Minibinder variants against a Lactobacillales rhodanese domain-containing protein

An arginine stood out at the binding site of this rhodanese domain-containing protein from Lactobacillales, holding a positive charge beside a patch of threonines and hydrophobic side chains. A 90-residue minibinder was modelled against that surface. All structures and changes in binding described here were computed, and none was measured.

Target sequence: MYNSVTTKEFMALAEKEPLDVLDLRDPDFVDSFDLLENSKVTRIPLTQLPNRLSQLDKGKTYYLFTEFGGRSKTMAQFLRNKGFQVANVIGGTSAYRRYVAS

Starting binder sequence: MNIKESMIEMGKAMRGISPKELEKIAEKQQKVAEKYGLKDLDELYEFLRKNRKKYKEDYEMIQEIKDPNTPADNKAIYLIILMEELEESQ

The predicted pose of the binder on its target:
Amino acid sequence: MYNSVTTKEFMALAEKEPLDVLDLRDPDFVDSFDLLENSKVTRIPLTQLPNRLSQLDKGKTYYLFTEFGGRSKTMAQFLRNKGFQVANVIGGTSAYRRYVAS
Amino acid sequence: MNIKESMIEMGKAMRGISPKELEKIAEKQQKVAEKYGLKDLDELYEFLRKNRKKYKEDYEMIQEIKDPNTPADNKAIYLIILMEELEESQ
């Protein structure tokens, strides 16, 4: 399992099977995260995630997004230390949008 | 307590971190705090409160850190994220 993945790597994995995604962005951000139609997106604000770990399944691998990928990188390490299987998506939703627009 | 002392105290509750790793994190945060002129968590709170339009999520995190009911390991991860954000904003 990867500690971090680029958008390209994430998309390649998502083409093989549906992925579990955590969108950690502030809910006050107005833009929608365009869903990967075959992936499952759970929206948990980063500021609430440590209080909602019971909602996560340790048997699943979660791909973490924030707007730019920095805060989710730090949060991914925290979750791994708690026994979760997680990977940060480098560059976050910003890099994802640029990748899919290209 | 200064930022370093606060980080060490809260970070004792974190799993998967050695005392040596925690000390390194806390030292880095103290240097960032000194660069911003922040003596302690109260001054960090006030800085984020005054600048909350720019630092909305960080302001929410410092409110969690100041809440006595927030578990210590949650406070620790929030402080790590906050101080990384401040370091990167320079």

The starting design, which served as the initial lead, met the target mainly through its fourth and fifth helices. Binder residues Glu57, Asp58 and Glu85 formed salt bridges with the target's arginine, Arg71. Every mutation below was made in the binder.

The first variant combined D58N and I81V. Asp58 in helix 4 had paired with target Arg71, while Ile81 in helix 5 had rested against Arg71 and Thr74. The prediction was that, should both mutations be made, recognition of the target would deteriorate. No reliable bound structure emerged, though neutralizing a salt-bridge partner and shortening a packing side chain could each have weakened the hold on Arg71.

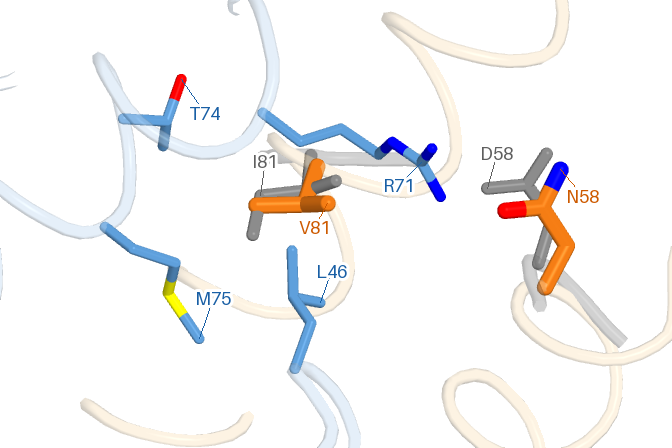
I81V and D58N with target Leu46, Arg71, Thr74 and Met75, showing old side chains in gray, new ones in orange and target residues in blue. Only one of the repeated predictions is pictured each time, with dashes for its possible hydrogen bonds; a bond that most other predictions lack is treated as absent in the text.

E60Y and Y78I changed residues facing target Thr47. Glu60 in helix 4 had hydrogen-bonded to it, and Tyr78 in helix 5 had bonded to its backbone while lying against Thr47 and Pro50. According to the prediction, the pair made the binder far worse at holding the target. The binder could not be placed with confidence. Isoleucine lacks both the hydroxyl and the ring of tyrosine, which may explain part of the loss.

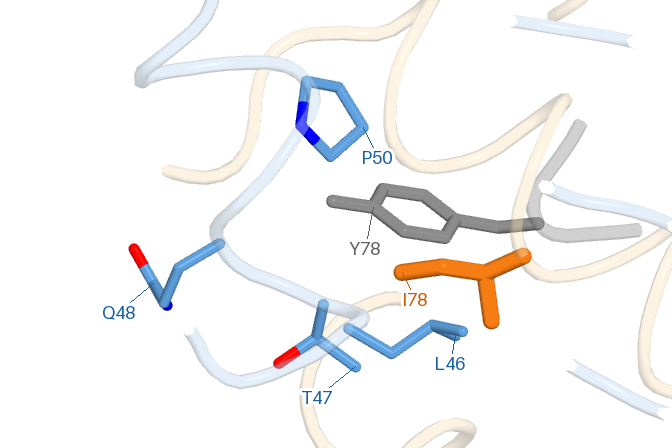
Y78I with target Leu46, Thr47, Gln48 and Pro50.

K56Y and E60I replaced charged residues of helix 4. Lys56 had formed salt bridges with target Asp26 and Asp28, and Glu60 had its hydrogen bond to Thr47. If these mutations were made, the model indicated, binding would probably be compromised. Tyr56 lay against target Phe29 and Ile60 against Thr47, while binder Glu84 and Glu85 lost their links to Thr74 and Arg71. Extra packing by binder Met14 and Ile77 apparently did not repay the lost polar contacts.

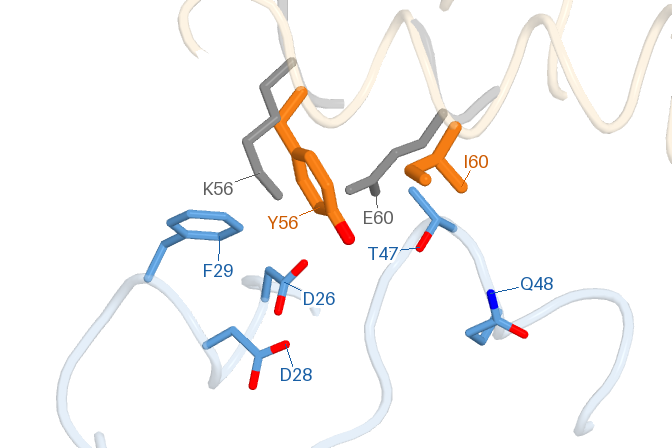
K56Y and E60I with target Asp26, Asp28, Phe29 and Thr47.

E60Q and M61D altered neighbours in helix 4, where Glu60 had bonded to target Thr47 and Met61 had grazed Leu46 and Thr47. This mutant was expected to bind far less avidly than the current lead. Its bound arrangement was uncertain. A carboxylate near the hydrophobic Leu46 would plausibly be costly, although the loss of charge at position 60 could also have contributed.

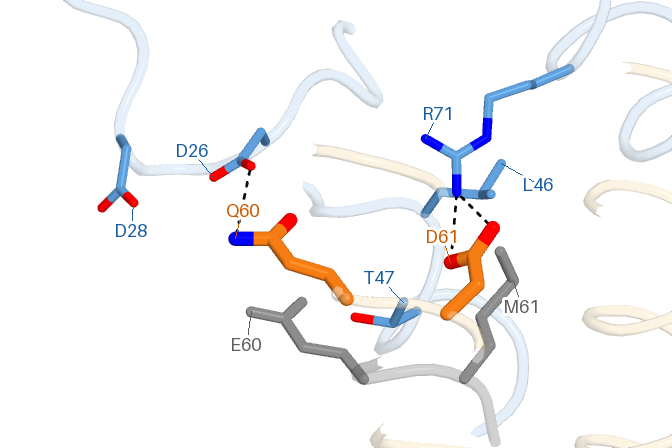
M61D and E60Q with target Asp26, Asp28, Leu46, Thr47 and Arg71.

G16N and E84Q changed a loop glycine that had brushed target Asn81 and a helix 5 glutamate that had hydrogen-bonded to target Thr74. The predicted grip on the target tightened, and this variant became the current lead. Gln84 kept the hydrogen bond and Asn16 remained at the fringe of Asn81, so the contacts did not explain the gain. One possibility is that a neutral amide was cheaper to withdraw from water than a carboxylate.

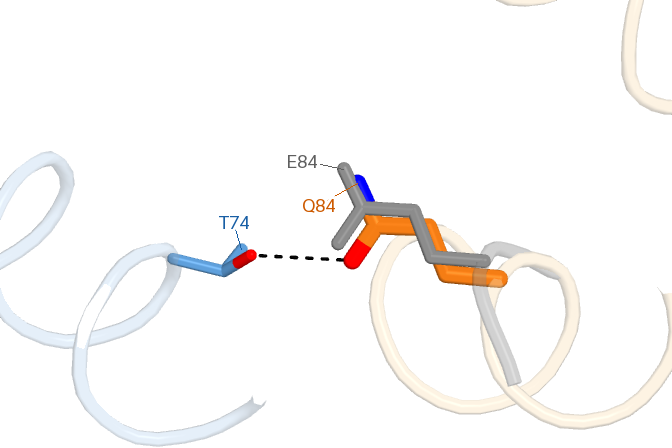
E84Q with target Thr74.

D73W and Q84Y put aromatic residues into helix 5, where Asp73 had paired with target Lys82 and Gln84 had bonded to Thr74. Should both be made, recognition of the target was predicted to deteriorate sharply. The complex could not be modelled reliably. Tryptophan cannot supply the salt bridge, and tyrosine may have been too bulky beside Thr74.

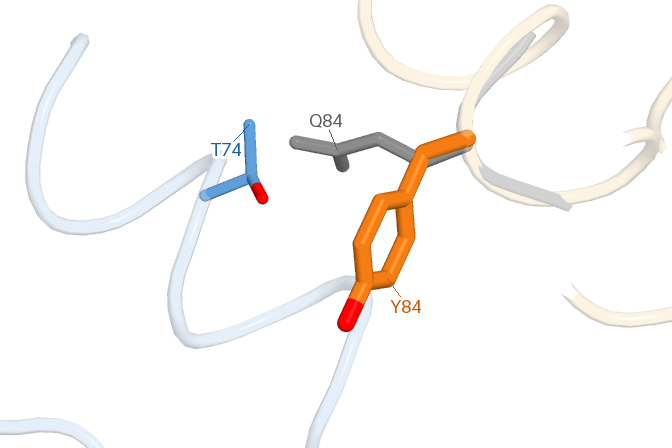
Q84Y with target Thr74, the variant laid onto the earlier design's pose.

D73E and I81V lengthened one side chain and shortened another. Asp73 had been the partner of target Lys82, and Ile81 in the current lead had contacted Leu46, Arg71 and Thr74. According to the prediction, the binder became much worse at holding the target. Glu73 kept the salt bridge and reached target Phe78, and binder Ile77 gained Met75, but Val81 no longer touched Leu46. An underfilled hydrophobic patch was a plausible cause, though neither mutation was tried alone.

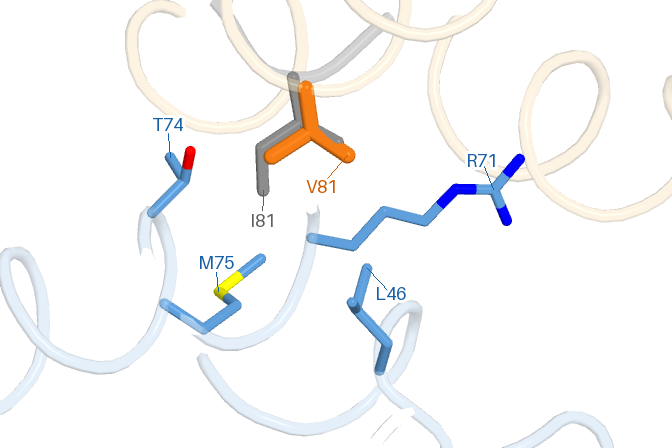
I81V with target Leu46, Arg71, Thr74 and Met75.

R15K and L82I were conservative exchanges. Arg15, in a loop, had only skimmed target Asn81 in the current lead, and Leu82 in helix 5 had made no lasting target contact. If the pair were introduced, the model suggested, binding would probably be improved, and both were carried forward. The backbone of Lys15 bonded to Asn81, Ile82 stayed off the target, and binder Met61 settled against target Leu46. A backbone bond does not require lysine, so the benefit may have come indirectly, through a small shift in how the binder sat.

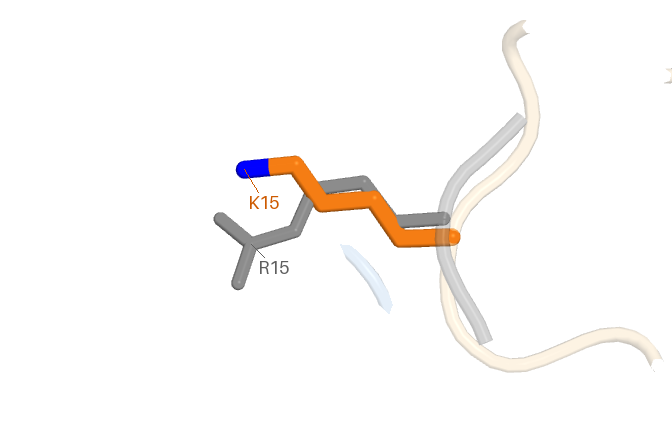
R15K, with no target residue near enough to be drawn.

D73W and Y78N both fell in helix 5. Asp73 had paired with target Lys82, and Tyr78 had covered Thr47 and Pro50 while bonding to the Thr47 backbone. The mutant was predicted to bind much less avidly than the current lead. No trustworthy placement was found. Asparagine was probably too short to stand in for tyrosine, and position 73 had also lost its charge.

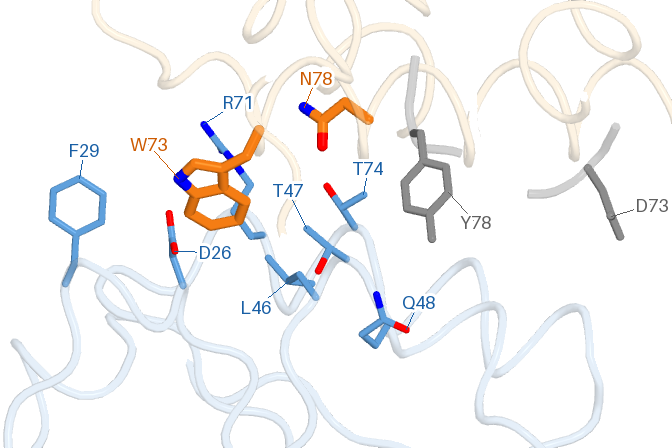
Y78N and D73W with target residues including Leu46, Thr47, Arg71 and Thr74.

K15H and Q84Y replaced the loop lysine whose backbone had bonded to target Asn81 and the glutamine that had bonded to Thr74. The computed grip loosened greatly, and the binding geometry was left unresolved. Tyr84 had now accompanied a large loss with different partner mutations, which suggested that the ring fitted poorly there.

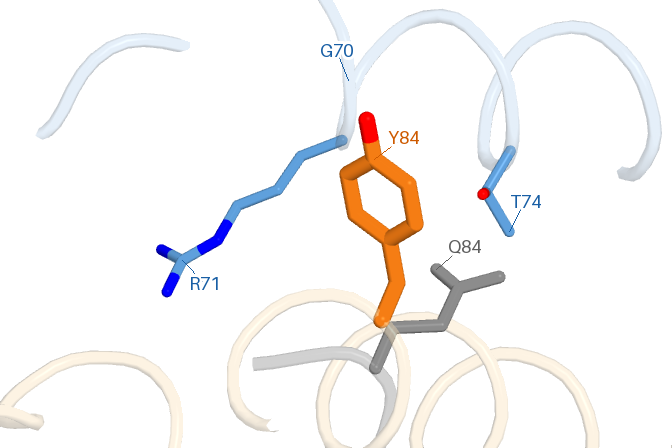
Q84Y with target Gly70, Arg71 and Thr74.

I77L and I81L changed side-chain shape in helix 5 without changing size. Ile77 had leaned on target Thr74 and Phe78, and Ile81 on Leu46, Arg71 and Thr74. Should both be made, recognition was predicted to improve, and the variant became the current lead. Leu77 lay against Met75 and Phe78. Leu81 kept the earlier packing and added a hydrogen bond from its backbone to Arg71, although binder Glu85 lost its salt bridge there. Leucine branches farther from the backbone and favors helices more than isoleucine does, so both fit and helix stability may have helped.

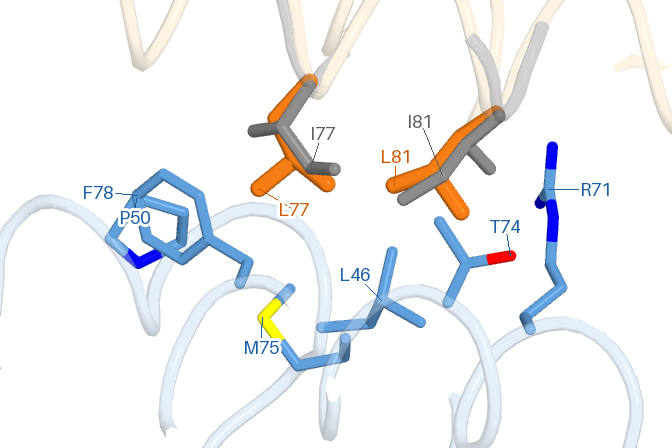
I81L and I77L with target Leu46, Arg71, Thr74, Met75 and Phe78.

K15R and K56R exchanged lysines for arginines. Lys15 had bonded through its backbone to target Asn81, and Lys56 had bridged Asp26 and Asp28. According to the prediction, the binder was no better or worse at holding the target, and the current lead was kept. Arg15 preserved the backbone bond, while Arg56 made only glancing contact with Asp26. The salt bridges at position 56 therefore seemed dispensable, at least while a positive charge remained nearby.

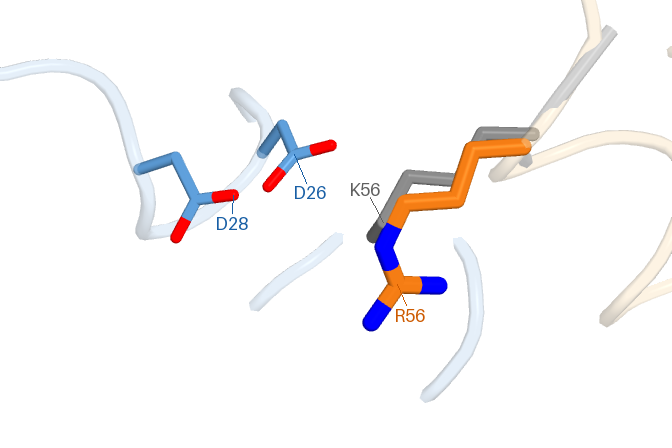
K56R with target Asp26 and Asp28.

E21T and N69D changed a helix 2 residue and a loop residue, neither of which had touched the target consistently. If they were made, modelled binding would probably be about the same, and they were not carried forward. The new side chains also stayed clear of the target, which likely explains the result. A hydrogen bond that binder Asn16 made to target Asn81 in the current lead disappeared at no evident cost.

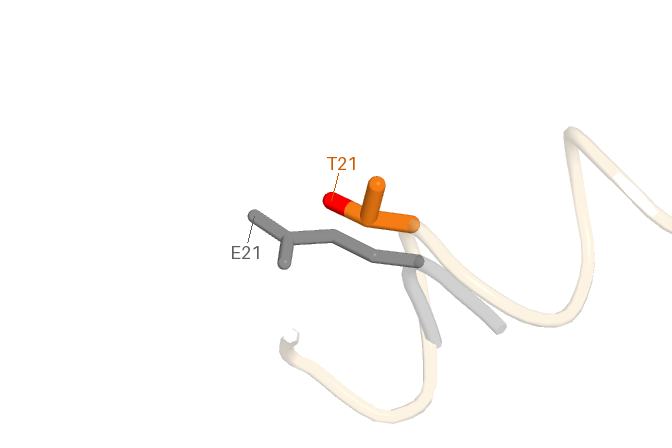
E21T, with no target residue close enough to appear.

M61Y and L81A enlarged one side chain and trimmed another. Met61 had rested on target Thr47, while Leu81 had contacted Leu46, Arg71 and Thr74. The mutant was expected to bind far less avidly than the current lead, and it gave no dependable model of the complex. Alanine probably left a gap where leucine had been, and tyrosine may have crowded Thr47.

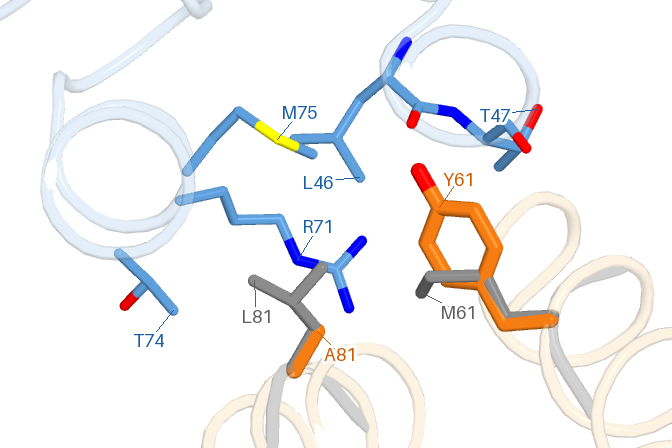
M61Y and L81A with target Leu46, Thr47, Arg71 and Thr74, the variant laid onto the earlier design's pose.

M61Q and N74T replaced the methionine beside target Thr47 and a helix 5 asparagine that had sat against Pro50. The predicted grip loosened markedly. Gln61 still met Thr47, but the binder's new Thr74 scarcely reached Pro50 or Phe78. Binder Glu60 and Tyr78 lost their packing on Thr47, and Lys56 lost its bridge to Asp26. New contacts from binder Ile80 to target Thr74 and from Glu85 to Arg71 suggested that the interface had shifted at the expense of the Thr47 region.

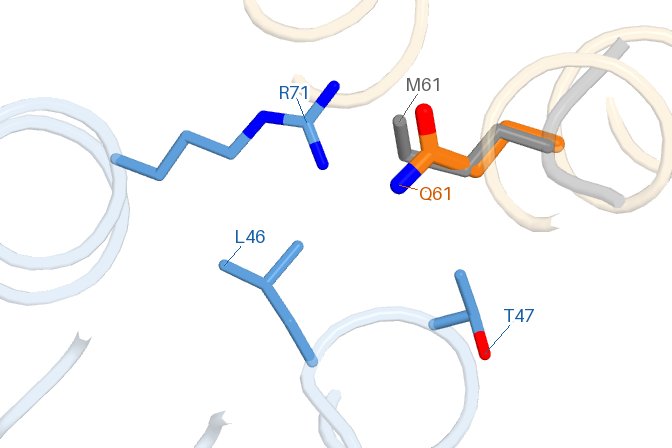
M61Q with target Leu46, Thr47 and Arg71.

N16Q came with E57Y. Asn16 had hydrogen-bonded to target Asn81, and Glu57 in helix 4 had paired with Arg71 and touched Thr47, close to the like charge of Asp26. Should both mutations be made, recognition was predicted to deteriorate severely. Tyr57 bonded to the backbone of target Leu24 and contacted Asp26, Pro45, Leu46 and Thr47, while Gln16 merely rested on Asn81. Binder Lys15 lost its backbone bond, and Glu60 let go of Thr47. The ring's broad contact apparently could not make up for these losses and the missing salt bridge.

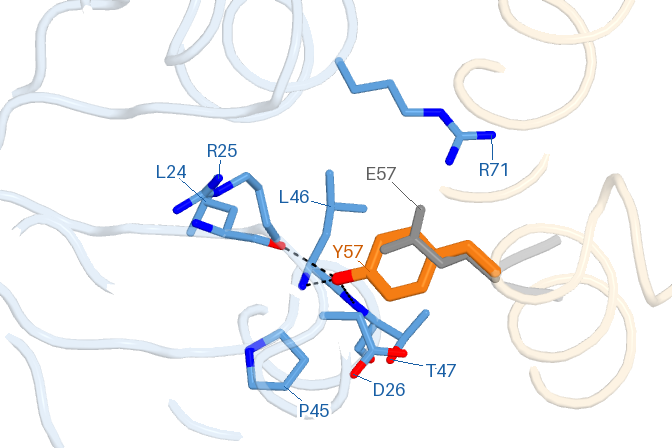
E57Y with target Leu24, Asp26, Pro45, Leu46, Thr47 and Arg71.

The best design overall carried R15K, G16N, I77L, I81L, L82I and E84Q. It was predicted to bind far better than the start, and its interface was modelled with confidence.

Final binder sequence: MNIKESMIEMGKAMKNISPKELEKIAEKQQKVAEKYGLKDLDELYEFLRKNRKKYKEDYEMIQEIKDPNTPADNKALYLILIMQELEESQ

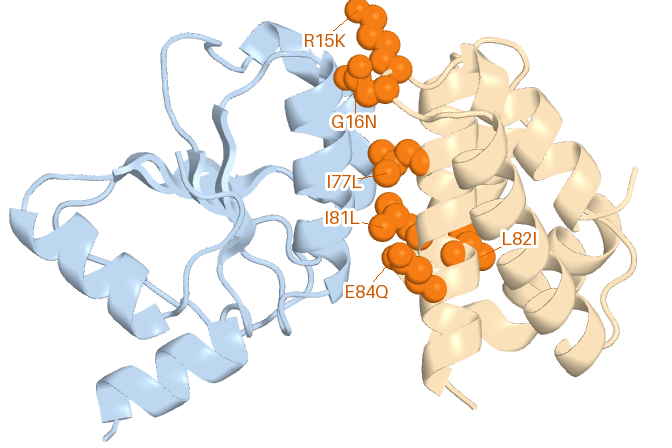
The whole final complex, with the target in pale blue, the binder in pale orange and side chains that differ from the start as orange spheres.

Because mutations came in pairs, preferences at single positions remain inferences. The predictions favored a well-filled hydrophobic centre on helix 5, with Leu77 against target Met75 and Phe78, Leu81 against Leu46, Arg71 and Thr74, and Tyr78 offering its ring to Thr47 and Pro50 and its hydroxyl to the Thr47 backbone. Around that centre they favored acidic Glu57 and Asp58 facing target Arg71, Asp73 facing Lys82, Glu60 and Met61 at Thr47, Asn74 at Pro50, and a neutral amide at position 84 for target Thr74. Lysine and arginine both seemed acceptable at binder positions 15 and 56, and positions 21 and 69 tolerated the changes tried.

The predictions disfavored variants that shrank binder position 78 or 81, replaced Glu60, Met61 or Asp73, removed the acid at 57 or 58, or put aromatic rings in place of the polar residues around the centre. On this target, they favored close-fitting hydrophobic side chains bordered by matched charges and hydrogen bonds over added bulk.